The target is a response regulator transcription factor from Nitrobacteraceae, possibly a single domain of the full protein.

Target sequence: MHRLQAARRAHLAIEGDRHAYLASICEAEARFMTLSERERQVLQHVVSGHANKQIASALGIAEVTVKLHRGAMMRKMSAASLVDLVRMWDAMVRFVD

Starting binder sequence: MSEKEKIRKKIEKDTKELIKQTEKLIDKLINGKNVDPYVIAAIIPFIKILTRRIKRLVKKLLA

Structure prediction before any mutation:
């Protein structure tokens, strides 16, 4: 009896964790869909480890413009740090339905 | 507006955007010259995530 109830509780906890995980992915995707085209391009460079100067050169824009796009992108993603952004990005890209 | 009509409108909007981005990707692959590979790489996950969102909306509509 107790082992069956414990197994049921463990199963429900796993289902709850997966539901929360899916909700967090959906939230991250919703934020990503609010980015401009330029903000998505900057995001792609940022998560690949490129500095603002490298991004500016690659996109053919001023470094100050990269900083503006990066700032807007971080705000729209609600990312507190680069590590937070990369974690969000990896989760979205690796997620398989 | 009904919940189903809201879902239909979201599907229509996302499908138009998907077509636009797919055509943009194809154009850059066929006609692009000296295009920053990260510009191209930015389009692919956008299309993937957009497709995923459309699939979820279709499931809600048909449920």
């Amino acid at each position: 009896m107790h082992r069956l109830q414990a197994a049921r509780r463990a199963h429900l906890a796993i289902e709850g964790d997966r539901h929360a995980y899916l909700a967090s992915i959906c939230e991250a995707e919703a934020r990503f869909m609010t980015l401009s085209e330029r903000e998505r391009q900057v995001l792609q460079h940022v998560v690949s480890g490129h500095a603002n100067k490298q991004i500016a050169s690659a996109l053919g824009i001023a470094e100050v413009t990269v900083k503006l796009h990066r700032g807007a992108m971080m705000r729209k993603m609600s990312a507190a740090s680069l590590v937070d952004l990369v974690r969000m990005w990896d989760a979205m890209v690796r997620f398989v339905d | 507006m009904s919940e189903k009509e809201k879902i239909r409108k979201k599907i229509e909007k996302d499908t138009k955007e998907l077509i636009k981005q797919t055509e943009k990707l194809i154009d850059k692959l066929i006609n692009g010259k000296n295009v920053d590979p990260y510009v191209i790489a930015a389009i692919i996950p956008f299309i993937k995530i957009l497709t995923r969102r459309i699939k979820r909306l279709v499931k809600k509509l048909l449920a």

All structures and effects on binding described here are computed, and none has been measured.

The first design combines I26V and Y38G. Ile26, in the binder's first helix, has no lasting contact with the target, while Tyr38, in the second helix, rests against the target's Gln44, His45, Ser48 and His50. The pair is predicted to be harmful. Val26 also stays clear of the target, and Gly38 only grazes Gln44 and His45. Losing the broad aromatic ring is the likelier cause, although an effect of Val26 on the fold cannot be excluded.

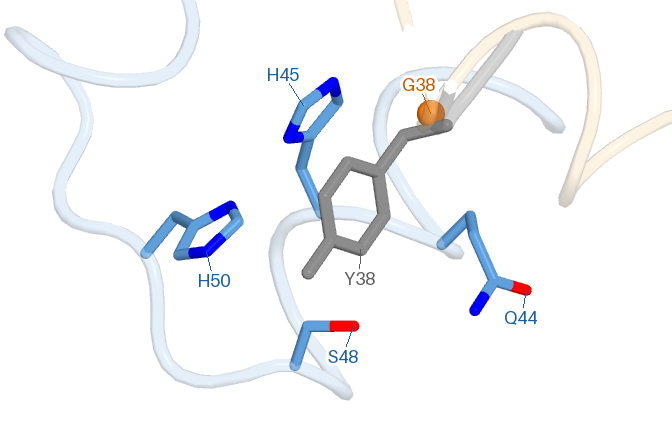
Y38G beside the target's Gln44, His45, Ser48 and His50, with the old side chain in gray, the new one in orange and target residues in blue. Throughout, dashed lines are the polar contacts of just the one model drawn; the text follows the consensus of the predictions, so the two can differ.

L50F replaces a second-helix leucine that touches the target's Met33. This substitution is predicted to be very harmful. Phe50 still meets Met33, but the binder's Phe46 and Ile49 both lose it, and a few new contacts elsewhere do not compensate. The larger ring probably crowds its neighbors away from the methionine they share.

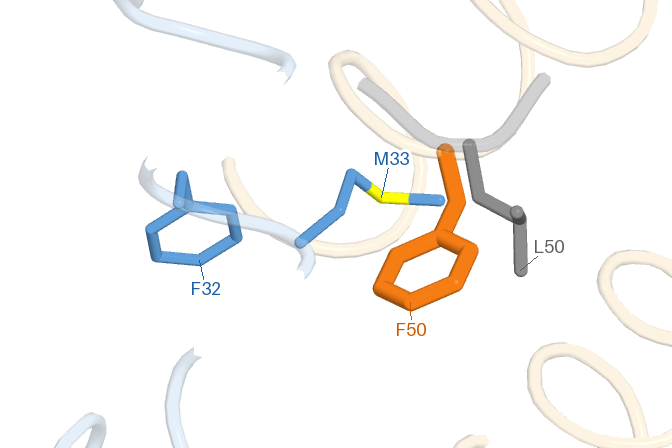
L50F with the target's Phe32 and Met33.

R52G removes a binder arginine that forms a salt bridge with the target's Glu29, lies against Phe95 and hydrogen-bonds to that residue's backbone. The prediction is that this is harmful. Gly52 merely brushes the target's Asp97. The binder's Lys48 takes over the bond to the Phe95 backbone and its Arg56 pairs with Asp97, which may offset part of the loss.

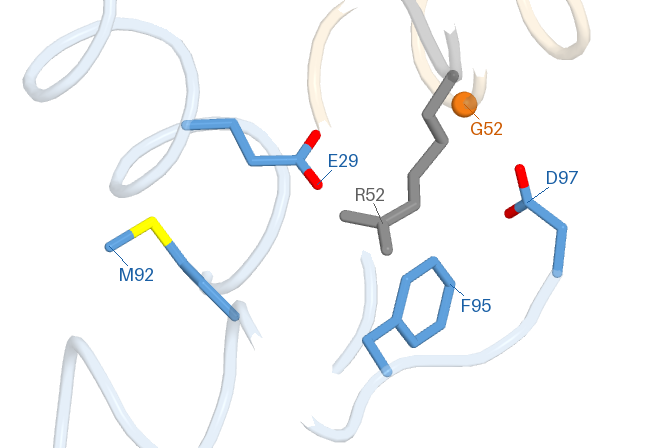
R52G with the target's Glu29, Met92, Phe95 and Asp97.

The binder's Phe46 sits against the target's Phe32, Met33 and Arg40, and F46M exchanges its ring for a flexible chain. The exchange is predicted to be harmless, with no clear gain, so the parent is kept. Met46 reaches the same residues, suggesting that a long nonpolar side chain can stand in for the ring.

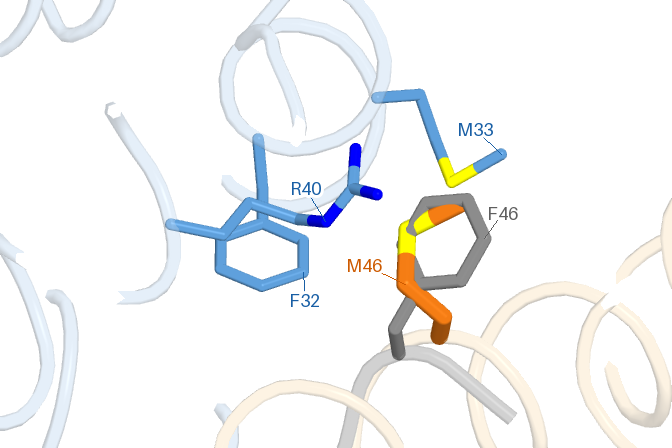
F46M with the target's Phe32, Met33 and Arg40.

The next design pairs Y38G with L62N. It removes the tyrosine that covers the target's Gln44, His45, Ser48 and His50, and alters a leucine near the binder's C terminus that has no steady partner on the target. Together they are predicted to be harmful. Asn62 makes no lasting contact, and Gly38 again skims only Gln44 and His45. A similar result with two different companions points to the missing tyrosine, though Y38G is never tried alone.

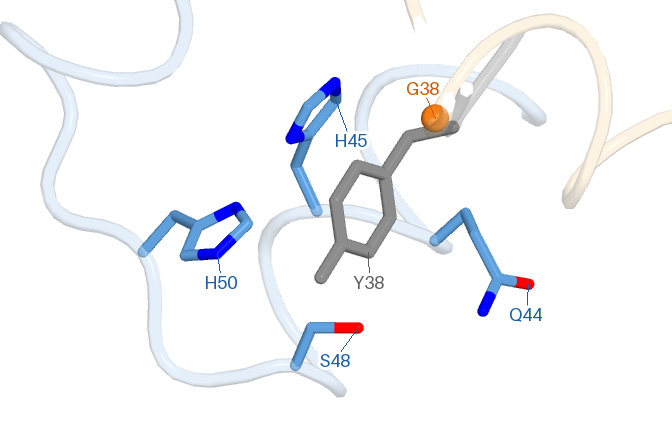
Y38G with the target's Gln44, His45, Ser48 and His50.

A42S and K48I both fall in the binder's second helix. Ala42 touches the target's Arg40 and Gln41, and Lys48 donates a hydrogen bond to the backbone of the target's Val93. This combination is predicted to be helpful, and the design becomes the parent. Ser42 lies against the target's Gln41 and Gln44, while Ile48 has no steady contact. A small hydroxyl may suit the polar glutamines, but the contacts do not clearly explain the gain, and neither substitution can be credited separately.

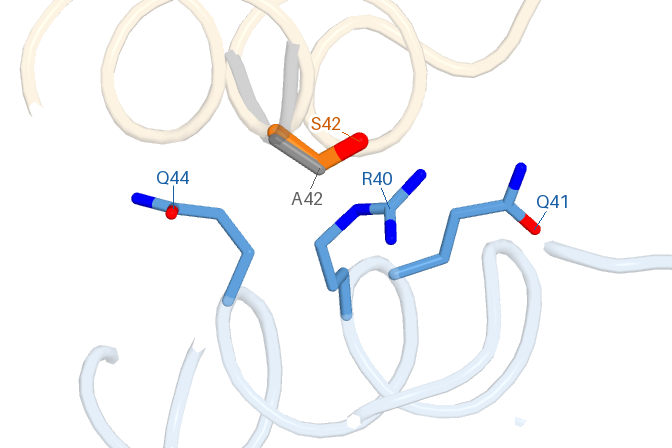
A42S with the target's Arg40, Gln41 and Gln44.

S42D puts a negative charge where the new serine meets the target's Gln41 and Gln44. It is predicted to be strongly harmful. Asp42 forms a salt bridge with the target's Arg40 but gives up both glutamines, and the binder's Asp36 slips off the target's Ala58. One ion pair probably cannot repay the cost of stripping water from a carboxylate in a close-fitting site, with the target's Glu37 nearby.

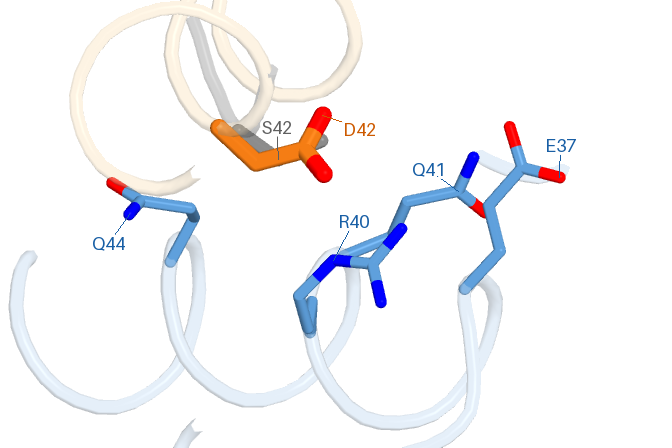
S42D with the target's Glu37, Arg40, Gln41 and Gln44.

In R53L, leucine replaces a second-helix arginine whose only steady partner is the target's Met33. The predicted effect is very harmful, and the binder can no longer be placed reliably on the target. Leucine would seem a natural neighbor for methionine, so that contact does not explain the result. The arginine's length, or its positive charge in the vicinity of the target's Glu29, may be what matters.

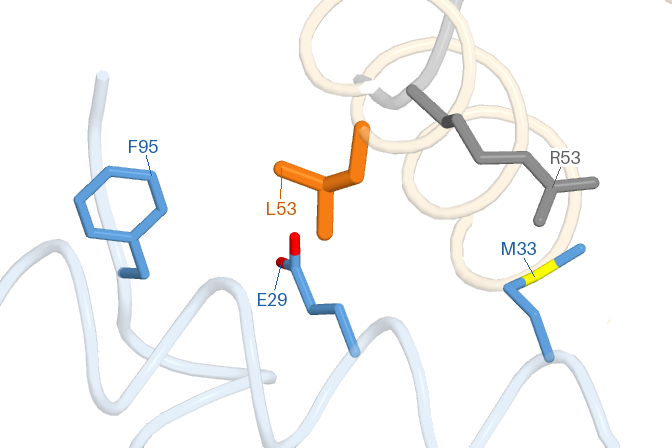
R53L laid onto the parent's pose, with the target's Glu29, Met33 and Phe95.

A41S and R52I come together. The binder's Ala41 touches the target's Gln44; in the current parent, Arg52 pairs with the target's Glu29, leans on Phe95 and hydrogen-bonds to the backbones of Met92 and Phe95. The design is predicted to be very harmful to binding. Ser41 hardly reaches Gln44, and Ile52 keeps none of the arginine's contacts. Isoleucine offers neither charge nor side-chain hydrogen bonds, which probably accounts for much of the loss, though the serine may contribute.

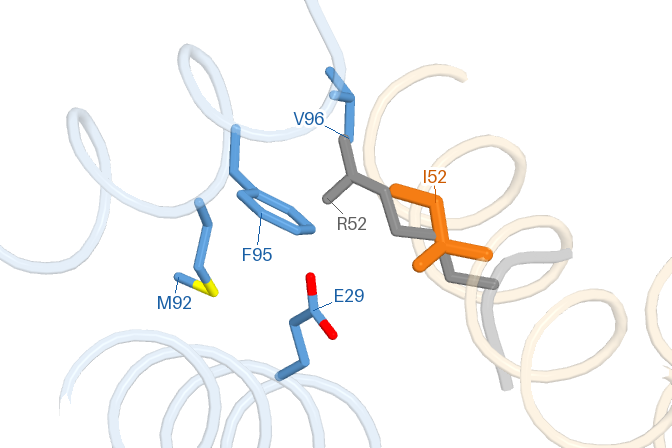
R52I with the target's Glu29, Met92, Phe95 and Val96.

A41T alters only the binder alanine that faces the target's Gln44. Threonine here is predicted to be harmful. Despite its greater size it makes only glancing contact with Gln44, as serine did. The site seems to prefer a plain methyl group to a hydroxyl-bearing side chain, and alanine is also the better helix former.

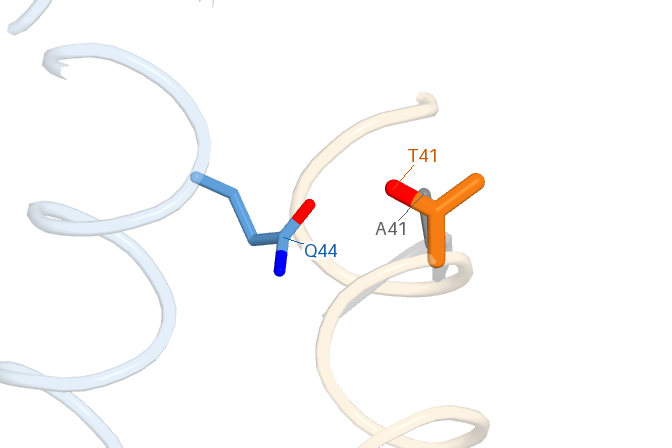
A41T with the target's Gln44.

F46L tries another nonpolar residue in place of the binder's ring against the target's Phe32, Met33 and Arg40. The substitution is predicted to be harmful. Leu46 keeps all these partners, but the binder's Arg53 loses the target's Met33 and its Asp36 loses Ala58. Short, branched leucine may fill the space less well than phenylalanine or methionine, although methionine was tried in an earlier parent and also cost Arg53 its contact.

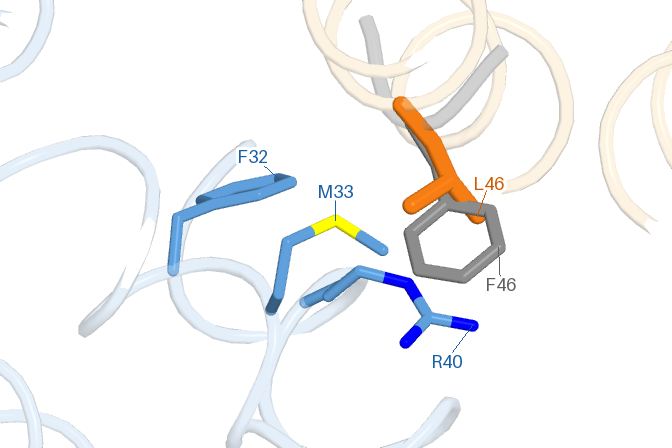
F46L with the target's Phe32, Met33 and Arg40.

Early in the binder's second helix, Val39 touches the target's Gln41, and V39F enlarges it. This is predicted to be harmless, leaving the parent in place. Phe39 reaches the target's Glu37 as well as Gln41. The binder's Asp36 gains a hydrogen bond to Gln41 but leaves Ala58, and its Ser42 loses Gln41. There appears to be room for a ring, with gains and losses roughly cancelling.

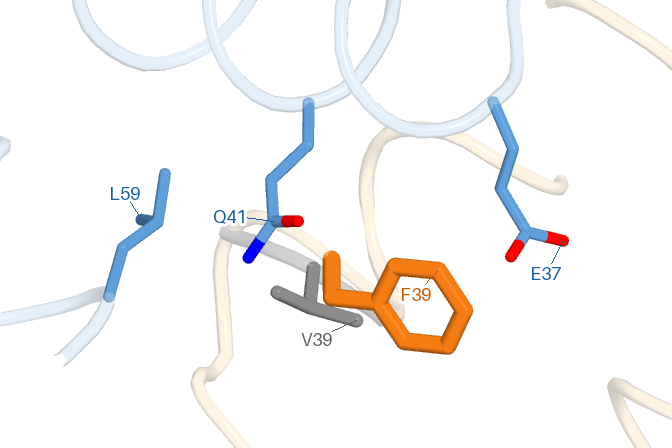
V39F with the target's Glu37, Gln41 and Leu59.

The following design carries V39I and I49E. The binder's Val39 meets the target's Gln41, and its Ile49 nestles among the target's Glu29, Phe32 and Met33. The two are predicted to be severely harmful, and no trustworthy binding arrangement emerges. Since position 39 accepts phenylalanine, suspicion falls on Glu49, which would bring a negative charge up to Glu29 and against two nonpolar side chains.

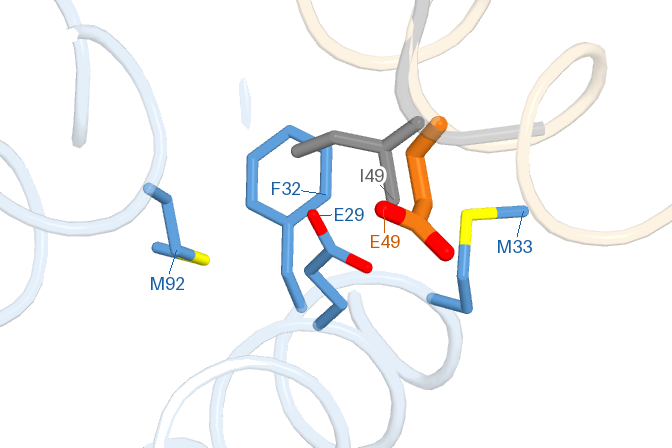
I49E laid onto the parent's pose, with the target's Glu29, Phe32, Met33 and Met92.

R52Q substitutes a neutral amide for the binder's arginine, which holds the target's Glu29 by a salt bridge and the Met92 and Phe95 backbones by hydrogen bonds. It is predicted to be very harmful. Gln52 retains only the bond to the Phe95 backbone. Polarity alone seems insufficient, and the site probably needs arginine's reach and charge. Glycine's smaller penalty, in the earlier parent, may reflect help from the binder's Lys48, now an isoleucine.

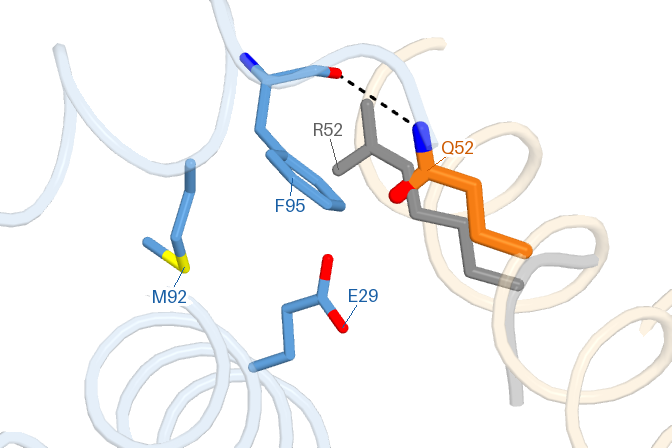
R52Q with the target's Glu29, Met92 and Phe95.

I49Y and R53V change binder residues one helical turn apart. Both touch the target's Met33, and Ile49 also meets Glu29 and Phe32. This pair is predicted to be highly harmful, leaving the binder's position uncertain. Tyrosine may be too bulky for its site, but replacing Arg53 alone has already had a similar effect, so the blame cannot be divided.

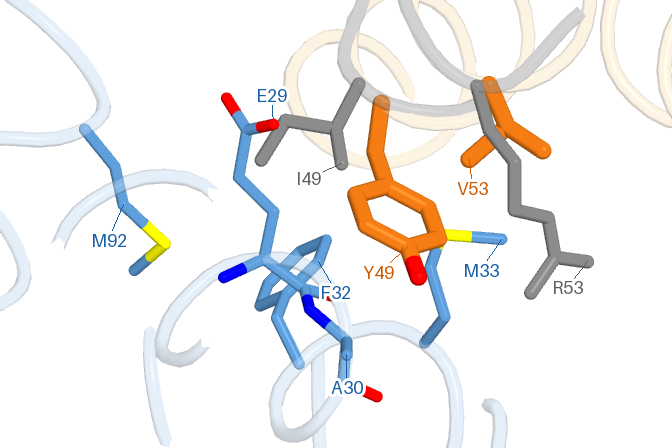
I49Y and R53V laid onto the parent's pose, with the target's Glu29, Ala30, Phe32, Met33 and Met92.

I49S shrinks the binder isoleucine that lies among the target's Glu29, Phe32 and Met33. The change is predicted to be harmless, though not an improvement, and the parent stays. Ser49 keeps these neighbors and adds a hydrogen bond to Glu29, while the binder's Arg52 loses part of its hold on the target's Met92 and Phe95. The new bond may make up for the lost nonpolar surface, so this position need not be hydrophobic.

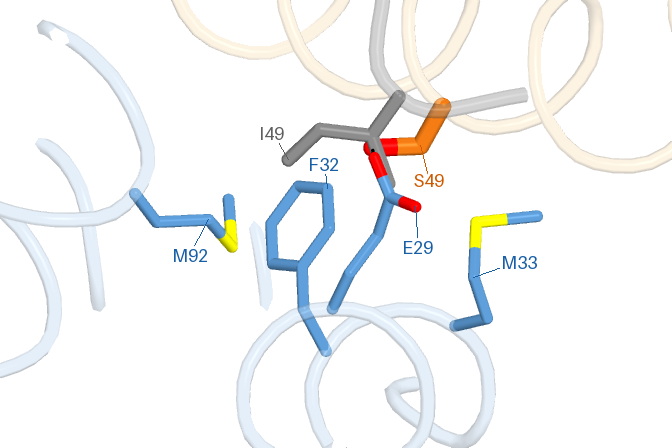
I49S with the target's Glu29, Phe32, Met33 and Met92.

Y38F and R52Q act at opposite ends of the interface. The binder's Tyr38 covers the target's Gln44, His45, Ser48 and His50, and its Arg52 engages the target's Glu29, Met92 and Phe95. The combination is predicted to be very harmful. Phe38 preserves the tyrosine's contacts, whereas Gln52 only brushes the target's Asp97. R52Q alone is enough for a loss of this kind, so the value of the tyrosine hydroxyl remains unknown.

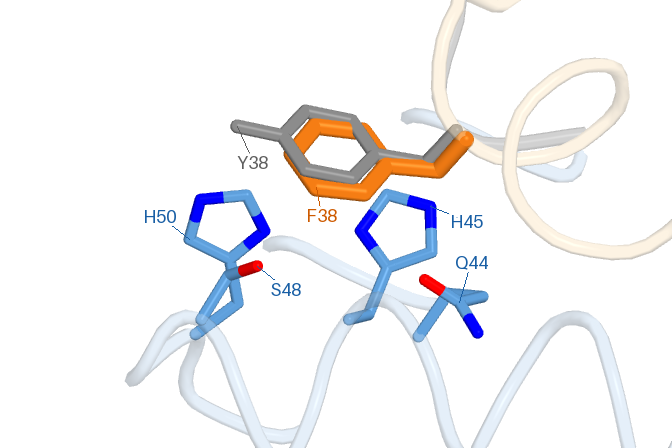
Y38F with the target's Gln44, His45, Ser48 and His50.

P45T replaces a proline inside the binder's second helix that touches the target's Trp89. The substitution is predicted to be helpful, and this design becomes the parent. Thr45 keeps Trp89 and also reaches the target's Phe32, while the binder's Asp36 loses Ala58. Threonine may fit the two aromatic rings better, and it restores a backbone NH that can steady the helix. The second effect may matter more, since Pro45 also reaches Phe32 in several designs that bring no gain.

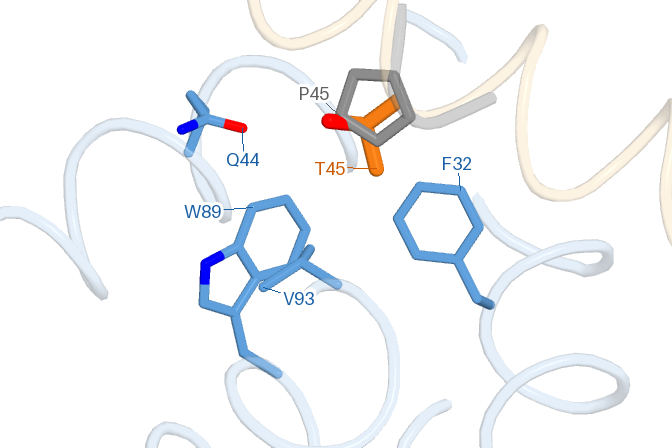
P45T with the target's Phe32, Gln44, Trp89 and Val93.

R53E reverses the charge of the binder arginine beside the target's Met33. The reversal is predicted to be very harmful, and the model finds no dependable placement for the binder. Repulsion from the target's Glu29 could contribute, but uncharged replacements accompany the same outcome. The common factor is the loss of arginine, whose importance exceeds what its visible contact explains.

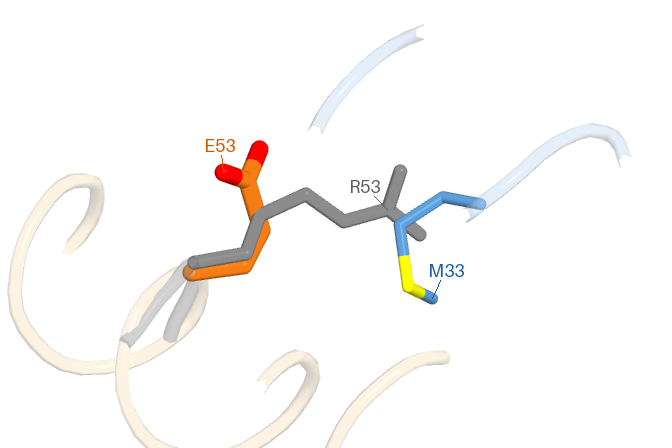
R53E laid onto the parent's pose, with the target's Met33.

The best design overall carries A42S, P45T and K48I. It is predicted to bind far better than the starting design, and its interface is modelled with confidence.

Final binder sequence: MSEKEKIRKKIEKDTKELIKQTEKLIDKLINGKNVDPYVIASIITFIIILTRRIKRLVKKLLA

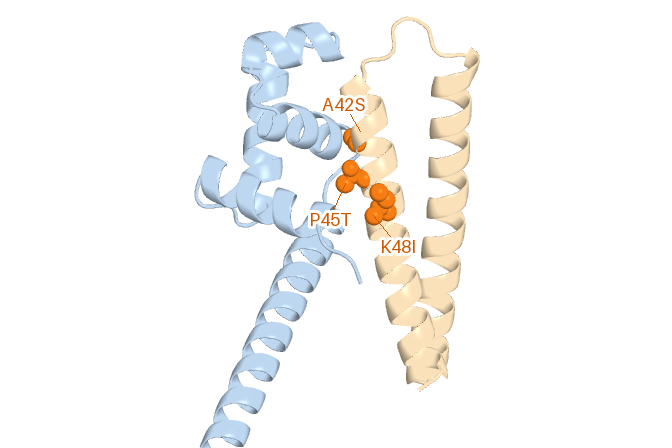
The whole final complex, with the target in pale blue, the binder in pale orange and the side chains that differ from the start as orange spheres.

The predictions favor a binder that lays one helix across this target, with an aromatic ring at one end, close nonpolar packing in the middle and arginines at the other end. Binder position 38 calls for a ring such as tyrosine over the target's Gln44, His45, Ser48 and His50. Positions 41 and 42 do best small and uncharged, as alanine and serine, the latter found together with Ile48. Position 39 accepts valine or phenylalanine.

In the middle, the predictions favor threonine over proline at binder position 45, facing the target's Phe32 and Trp89. Around the target's Met33, they favor phenylalanine or methionine at 46, isoleucine or serine at 49, and leucine at 50. Both 52 and 53 are best kept as arginine, the first linking the target's Glu29 to the Met92 and Phe95 backbones, the second for less evident reasons. The final model also has salt bridges from the binder's Lys24, Lys55 and Arg56 to the target's Glu37, Asp97 and Glu29, respectively, although those positions are never varied.

The predictions argue against replacing Arg52 or Arg53, and against glycine at binder position 38, threonine at 41, aspartate at 42, leucine at 46 and phenylalanine at 50. Glutamate and tyrosine at 49 are also suspect, though each is seen only alongside another substitution.